# Nanobody design against a Croceicoccus antibiotic biosynthesis monooxygenase

Target sequence: MQVIVAGWIKMAGDAAPTLQSATGHIDAALAEKGCLAYEWAVYPDKPDTILVFERWDSVDTLIAHLNAEPYFAMGGHLEAAGIAGADVLCHSVTGSQNIYGNDGLIAEEIFGQRTR

Starting nanobody (VHH): EVQLVESGGGLVQPGGSLRLSCTASGMINGFSWMGWYRQAPGNQRELAATIGGFGTTKYADSVKGRFTISRDKNTVYLQMNSLKPEDTAVYYCHLRKTSFDGSSDHYWGQGTQVTVSS

Predicted complex (target, then binder):
């Protein structure tokens, strides 16, 4: 069962310099077993706020990450820069489907419910 | 709810050493800071040392090089070496938890007396 980690982290100041110097930590996390996505981005109109989006192929691989060096390295990097707040949750995934088909149109159903 | 349990204070001669410990009972997150503030009679409570969940340390200038803070999960340790009479104070364990909205909750221990006297 895949797990999605999603949320945001508020920094004490502008987040962009902190993320620019974090690319090595991001690359290390992407190389971990079971990491399907590891995305960290800053909104232009919320310069202190980082959007976090991760996908892990199981709870076990997320737990392994939370005990691994890339996790602690990123955490220490953010901590040194100054964290002002965080709202980050993990979500168990019971199903996934494409919103768009190959024709570029929205699917006729989302998890069995009609879109139109 | 978080409770802090402190230990390790006492009376010691100048140049001596003490080790303080503090354990938090309850949920803390990786964005928390644990450490000690100290208060001598007639003075304001001041930071002595603190450590983040990811290992970042901060020390008051007056204790740098003499005190070492470390952390193992919910337990924080303060190794106090080369103690001086001016280190005499009540040492309060402190936990700061950052909430999701950016506000902080602060928790304090009951305090432990450290006395450095010849």
């Amino acid at each position: 069962m895949q797990v999605i980690v999603a949320g945001w982290i508020k920094m004490a100041g502008d987040a962009a310099p902190t993320l620019q110097s974090a690319t090595g930590h991001i690359d290390a996390a992407l190389a971990e077993k079971g990491c399907l996505a590891y995305e960290w981005a800053v909104y232009p109109d919320k310069p202190d706020t980082i959007l976090v989006f991760e996908r892990w192929d199981s709870v076990d691989t997320l737990i392994a990450h939370l005990n691994a060096e890339p996790y602690f390295a990123m955490g220490g990097h953010l901590e040194a820069a100054g964290i002002a707040g965080a709202d980050v949750l993990c979500h168990s995934v019971t199903g996934s489907q494409n919103i768009y088909g190959n024709d570029g149109l929205i699917a006729e159903e989302i998890f069995g419910q009609r879109t139109r | 709810e978080v409770q802090l349990v402190e230990s390790g204070g006492g009376l010691v001669q100048p140049g001596g050493s003490l080790r303080l410990s503090c354990t938090a009972s309850g949920m803390i997150n990786g964005f928390s800071w644990m450490g000690w503030y100290r208060q001598a009679p007639g003075n304001q409570r001041e930071l002595a040392a603190t450590i983040g969940g990811f290992g970042t340390t901060k020390y008051a200038d007056s204790v740098k090089g003499r005190f070492t803070i470390s952390r193992d999960k919910n337990t924080v340790y303060l190794q106090m070496n080369s103690l001086k009479p001016e280190d005499t104070a009540v040492y309060y364990c402190h936990l700061r938890k950052t909430s999701f909205d950016g506000s902080s909750d602060h928790y304090w221990g009951q305090g432990t007396q450290v006395t450095v006297s010849s």

The site comprises a target helix (Tyr71 to Ala80), loop residue Ile83 and a strand (Ala84 to Asp87). The binder's CDR2 lays Phe54 against the helix and hydrogen-bonds to target Glu79 through Gly53, Gly55 and Thr56. In CDR1, Trp33 packs on Glu79 and Phe31 on Ile83, while CDR3 rests on the strand.

All structures and effects on binding here are computed predictions, not measurements. Mutations are always in the binder, which is numbered sequentially rather than by an antibody scheme. Each variant is built on and compared with the reference, the best design up to that point.

## 1. F31R + F100L

Against the target, the F31R + F100L variant is predicted to perform worse than the reference. Phe31 loses its ring, which packs on target Ile83, and Phe100 loses the one that covers Ala86 and Asp87. The variant has no reliable pose, and neither mutation can be singled out.

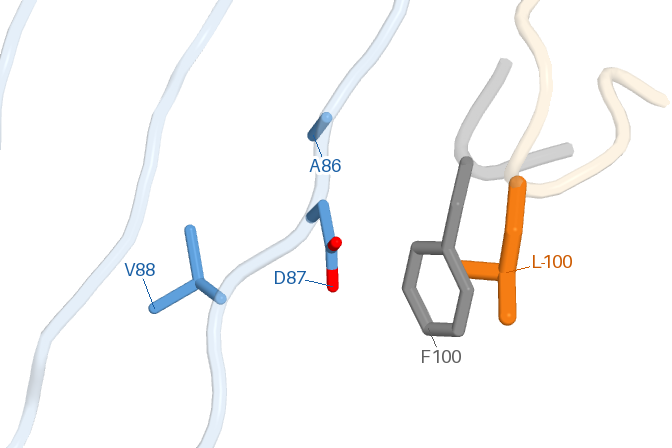
F100L near target Ala86, Asp87 and Val88, with the old side chain gray, the new one orange and target residues blue. The close-ups each come from a single predicted structure, whose polar contacts are dashed; a bond that most other predictions lack is treated as absent in the text.

## 2. T56E + G102F

With T56E + G102F in place, the binder is expected to underperform the reference. Thr56 hydrogen-bonds to target Glu79, so a glutamate here plausibly brings charge repulsion. Gly102 only grazes Ala84 and Gly85, and the uncertain pose leaves its replacement's role unknown.

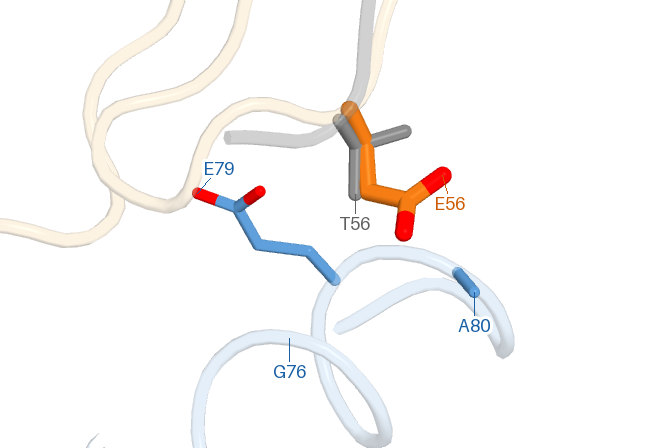
T56E beside target Gly76, Glu79 and Ala80.

## 3. W33Y + G102Y

In silico, W33Y + G102Y should leave affinity about unchanged. Tyr33 packs on target Glu79 as tryptophan does, and Tyr102 reaches Lys10. There appears to be room for a ring at 102, but the starting design remains the reference.

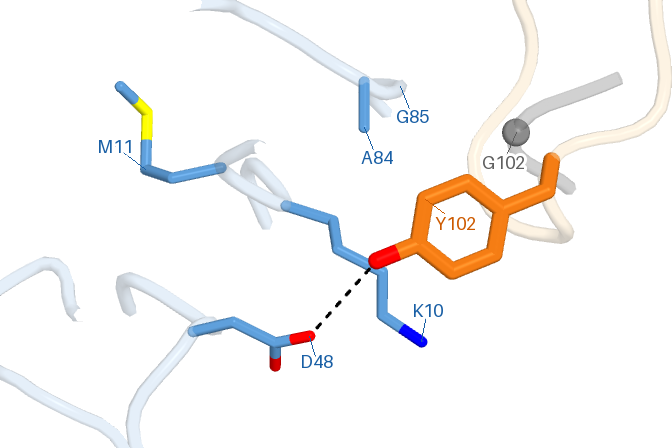
G102Y with target Lys10, Met11, Asp48, Ala84 and Gly85.

## 4. F31I + F54L

The binder with F31I + F54L is predicted to underperform the reference. Phe54 spans target Tyr71, Phe72, Gly75, Gly76 and Glu79, and Phe31 touches Ile83. Smaller, branched side chains may cover these surfaces less well, though no dependable pose shows this.

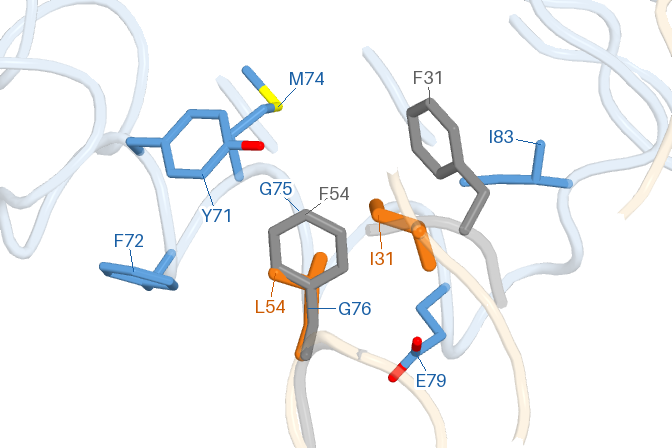
F54L and F31I, laid onto the earlier pose, near target Tyr71, Phe72, Glu79 and Ile83.

## 5. S99G + F100K

Modeling suggests that, upon S99G + F100K, the binder gains affinity. Lys100 forms a salt bridge with target Asp87, a charge that phenylalanine can only pack against. Ser99 brushes Gly85, whereas Gly99 lightly touches Ala84 through Ala86. Charge pairing and a closer fit may both contribute, and this variant becomes the reference.

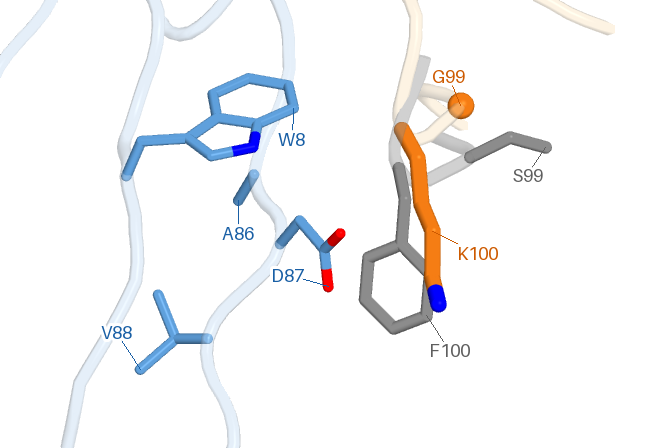
F100K and S99G with target Trp8, Ala86, Asp87 and Val88.

## 6. F31Y

The F31Y variant is predicted to perform on par with the reference. Both rings pack on target Ile83 and Ala86, and the added hydroxyl finds no evident partner. Phe31 stays.

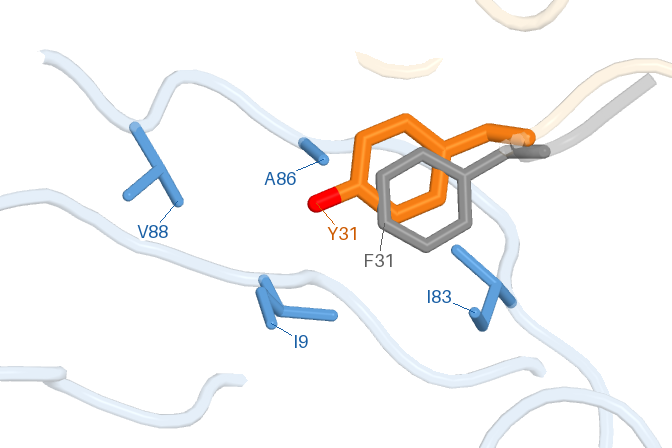
F31Y among target Ile9, Ile83, Ala86 and Val88.

## 7. F54G + T98R

With F54G + T98R in place, the binder falls far below the reference in predicted binding. Glycine removes the ring lying on the target helix, while arginine puts a long, charged chain where Thr98 packs on target Ala84 and Gly85. Either could explain the loss, and the pose is unresolved.

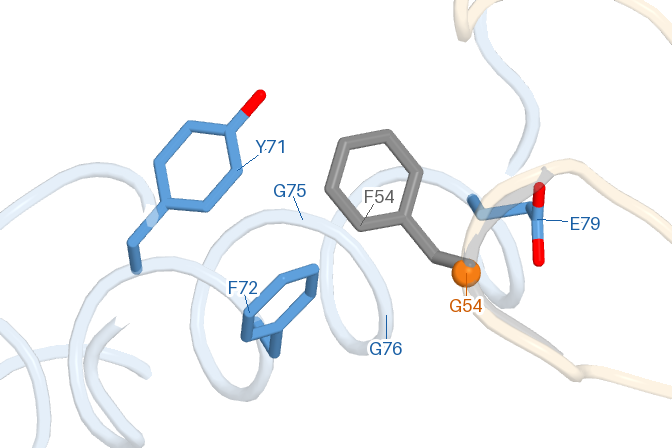
F54G, laid onto the earlier pose, facing target Tyr71, Phe72, Gly75, Gly76 and Glu79.

## 8. F31W + G102H

In silico, F31W + G102H should raise affinity greatly. Trp31 keeps target Ile83 and trades Ala86 for Gly75, Leu78 and Glu79. Unlike glycine, His102 packs on target Lys10 and Ala84, hydrogen-bonds to Asp48 and pairs its backbone with Ala84.

Binder Gly99 and Lys100 also gain backbone hydrogen bonds to target Ala86, and binder Asp101 gains a salt bridge with Lys10. CDR3 thus seems to settle along the strand's edge. This variant becomes the reference.

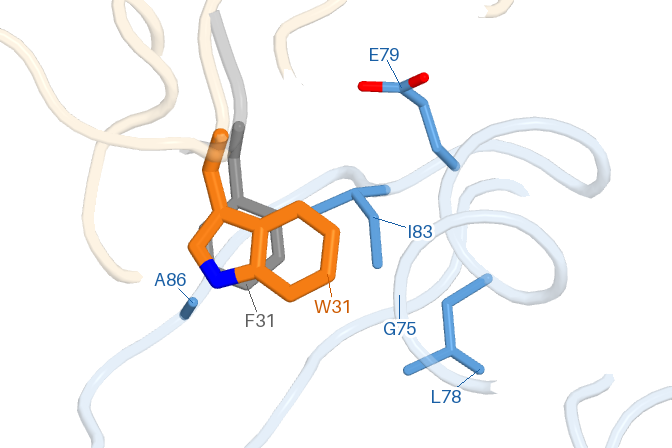
F31W with target Gly75, Leu78, Glu79, Ile83 and Ala86.

## 9. G55P + G99A

The binder with G55P + G99A is expected to underperform the reference by a wide margin. Gly55 bonds through its backbone to target Glu79, and Gly99 to Ala86. Proline lacks an amide hydrogen, and alanine may crowd the backbone pairing, but without a trustworthy pose both explanations are tentative.

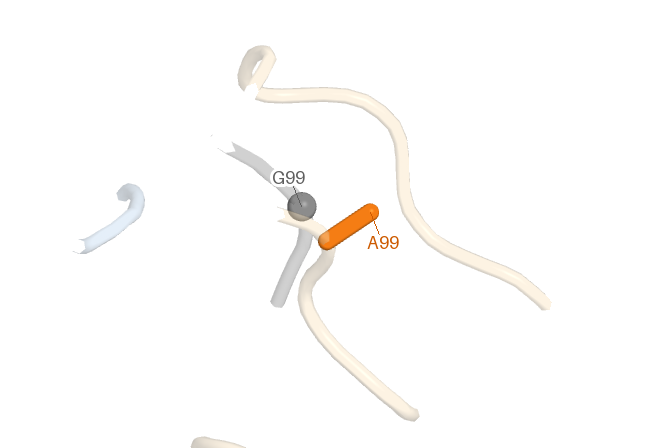
G99A, with no target residue close enough to be drawn.

## 10. G30R + F54W

Modeling suggests that, upon G30R + F54W, the binder loses affinity. Gly30 skims target Glu79, whereas Arg30 packs on Phe72, and Trp54 keeps the phenylalanine's contacts. Binder Lys100 loses its backbone bond to target Ala86, so the added bulk may shift the fit at CDR3.

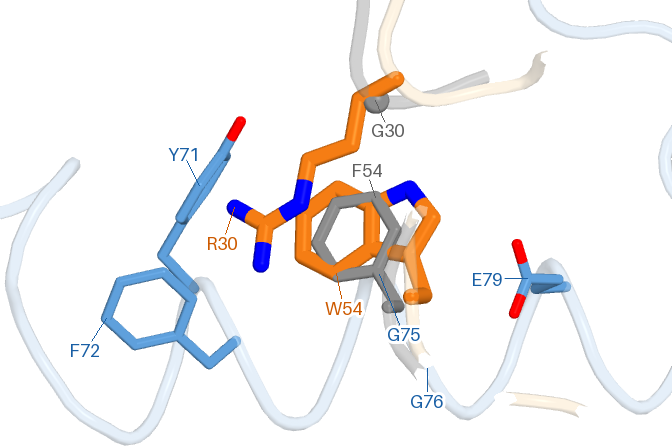
F54W and G30R against target Tyr71, Phe72, Gly75, Gly76 and Glu79.

## 11. G52Y

The G52Y variant is predicted to perform far worse than the reference. Gly52 just touches target Glu79, next to the CDR2 residues that bond to it. No credible pose emerges, but the ring probably crowds this network or distorts the loop.

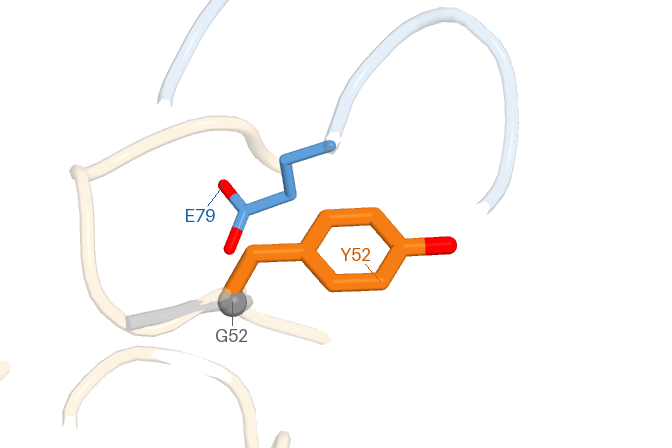
G52Y, laid onto the earlier pose, beside target Glu79.

## 12. W31R + H102G

With W31R + H102G in place, predicted binding drops far below the reference. Arg31 contacts target Ile83 and Ala86 but leaves the helix. Gly102 gives up the histidine's hydrogen bonds and its packing on Lys10. Binder Gly99 and Lys100 lose their backbone bonds to Ala86, and Thr98 its packing on Gly85, suggesting that CDR3 loosens.

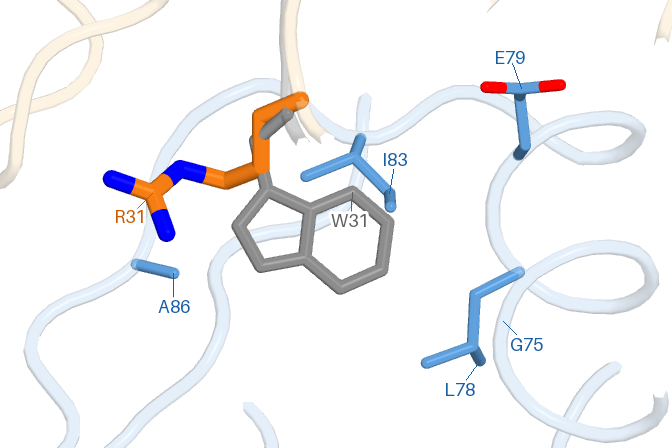
W31R with target Gly75, Leu78, Glu79, Ile83 and Ala86.

## 13. W31Y

In silico, W31Y should make little difference to affinity. Tyr31 packs on target Ile83 and Ala86 and forgoes the tryptophan's helix contacts, which therefore seem dispensable. Together with variant 6, this points to His102 as the main source of the gain in variant 8. Trp31 stays.

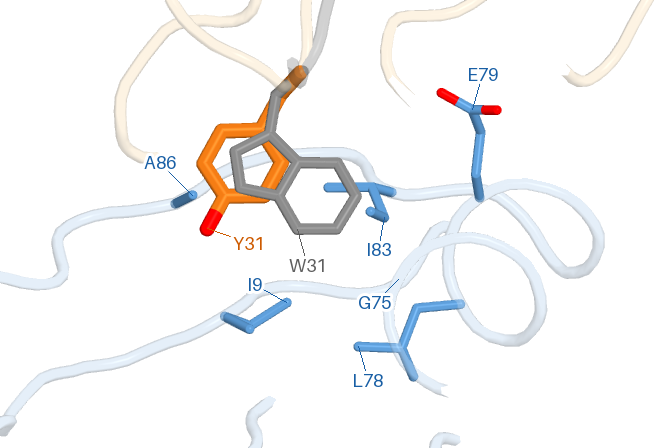
W31Y among target Ile9, Gly75, Leu78, Glu79, Ile83 and Ala86.

## 14. W31M + S103L

The binder with W31M + S103L is predicted to underperform the reference. Met31 touches the same target residues as Tyr31, and Leu103, like serine, only grazes Ala84. Binder Asp101 loses its salt bridge to target Lys10, which may explain the decline, although either mutation could be responsible.

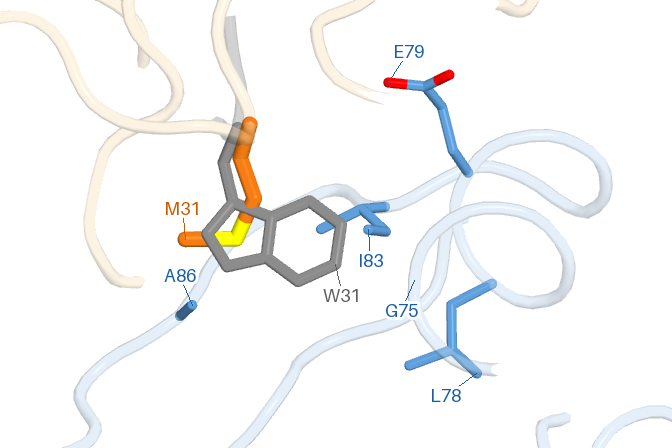
W31M with target Gly75, Leu78, Glu79, Ile83 and Ala86.

## 15. T98I

Modeling suggests that, upon T98I, the binder gains affinity. Both side chains pack on target Ala84 and Gly85, so the contacts alone do not explain why. Isoleucine keeps threonine's branched shape without its hydroxyl, which may suit this small nonpolar patch. This variant becomes the reference.

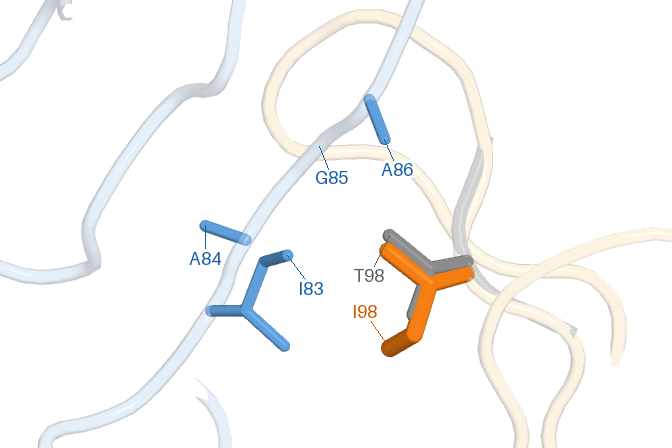
T98I beside target Ile83, Ala84, Gly85 and Ala86.

## 16. W31V + D101I

The W31V + D101I variant is predicted to perform far worse than the reference. Val31 retains only target Ile83. Ile101 cannot form the aspartate's salt bridge with Lys10 and merely brushes Ala84 and Gly85. Both losses may contribute.

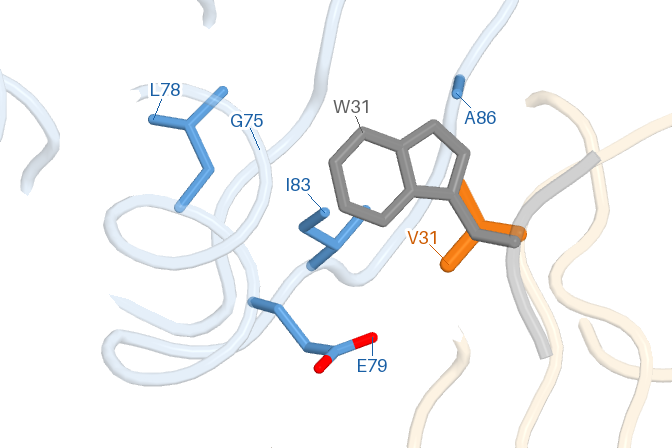
W31V with target Gly75, Leu78, Glu79, Ile83 and Ala86.

## Final design

The best design is variant 15, carrying F31W + T98I + S99G + F100K + G102H. It has a confidently modeled interface and is predicted to bind far better than the start.

Final sequence: EVQLVESGGGLVQPGGSLRLSCTASGMINGWSWMGWYRQAPGNQRELAATIGGFGTTKYADSVKGRFTISRDKNTVYLQMNSLKPEDTAVYYCHLRKIGKDHSSDHYWGQGTQVTVSS

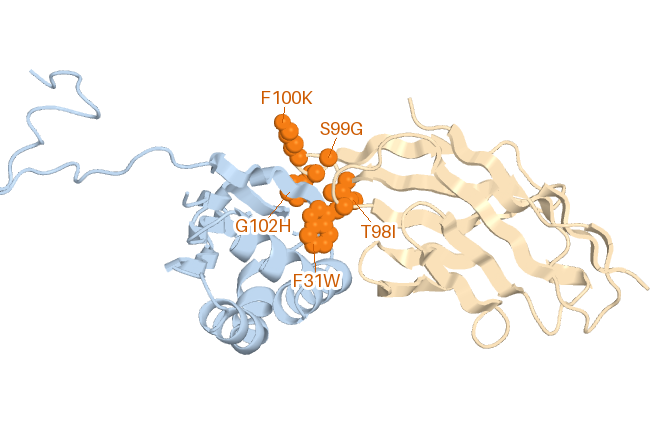
The final complex, with the target pale blue, the binder pale orange and side chains that differ from the start as orange spheres.

## What this target wants from a binder

At the target helix, the predictions favor the original CDR2: Phe54 lying over Gly75 and Gly76, and Gly53, Gly55 and Thr56 bonding to Glu79. Binder position 52 is best left as glycine. Position 31 suits an aromatic ring against target Ile83, with phenylalanine, tyrosine and tryptophan appearing comparable. Trp33 packs on Glu79, and tyrosine seems tolerated there.

At the target strand, they favor a CDR3 that pairs its backbone with Ala84 and Ala86. The preferred binder residues are nonpolar Ile98, small Gly99, Lys100 beside target Asp87, Asp101 opposite target Lys10, and His102 bonding to target Asp48 and the Met11 backbone. Lys100 only packs on Asp87 in the final model, so its earlier salt bridge is less certain.

The clearest thing to avoid is a bulky ring at 52. The predictions also disfavor nonaromatic residues at 31, replacing Phe54, proline at 55, acid at 56, arginine at 98, alanine at 99, and removing Asp101 or His102. These appear only in paired mutations, so their individual costs remain uncertain.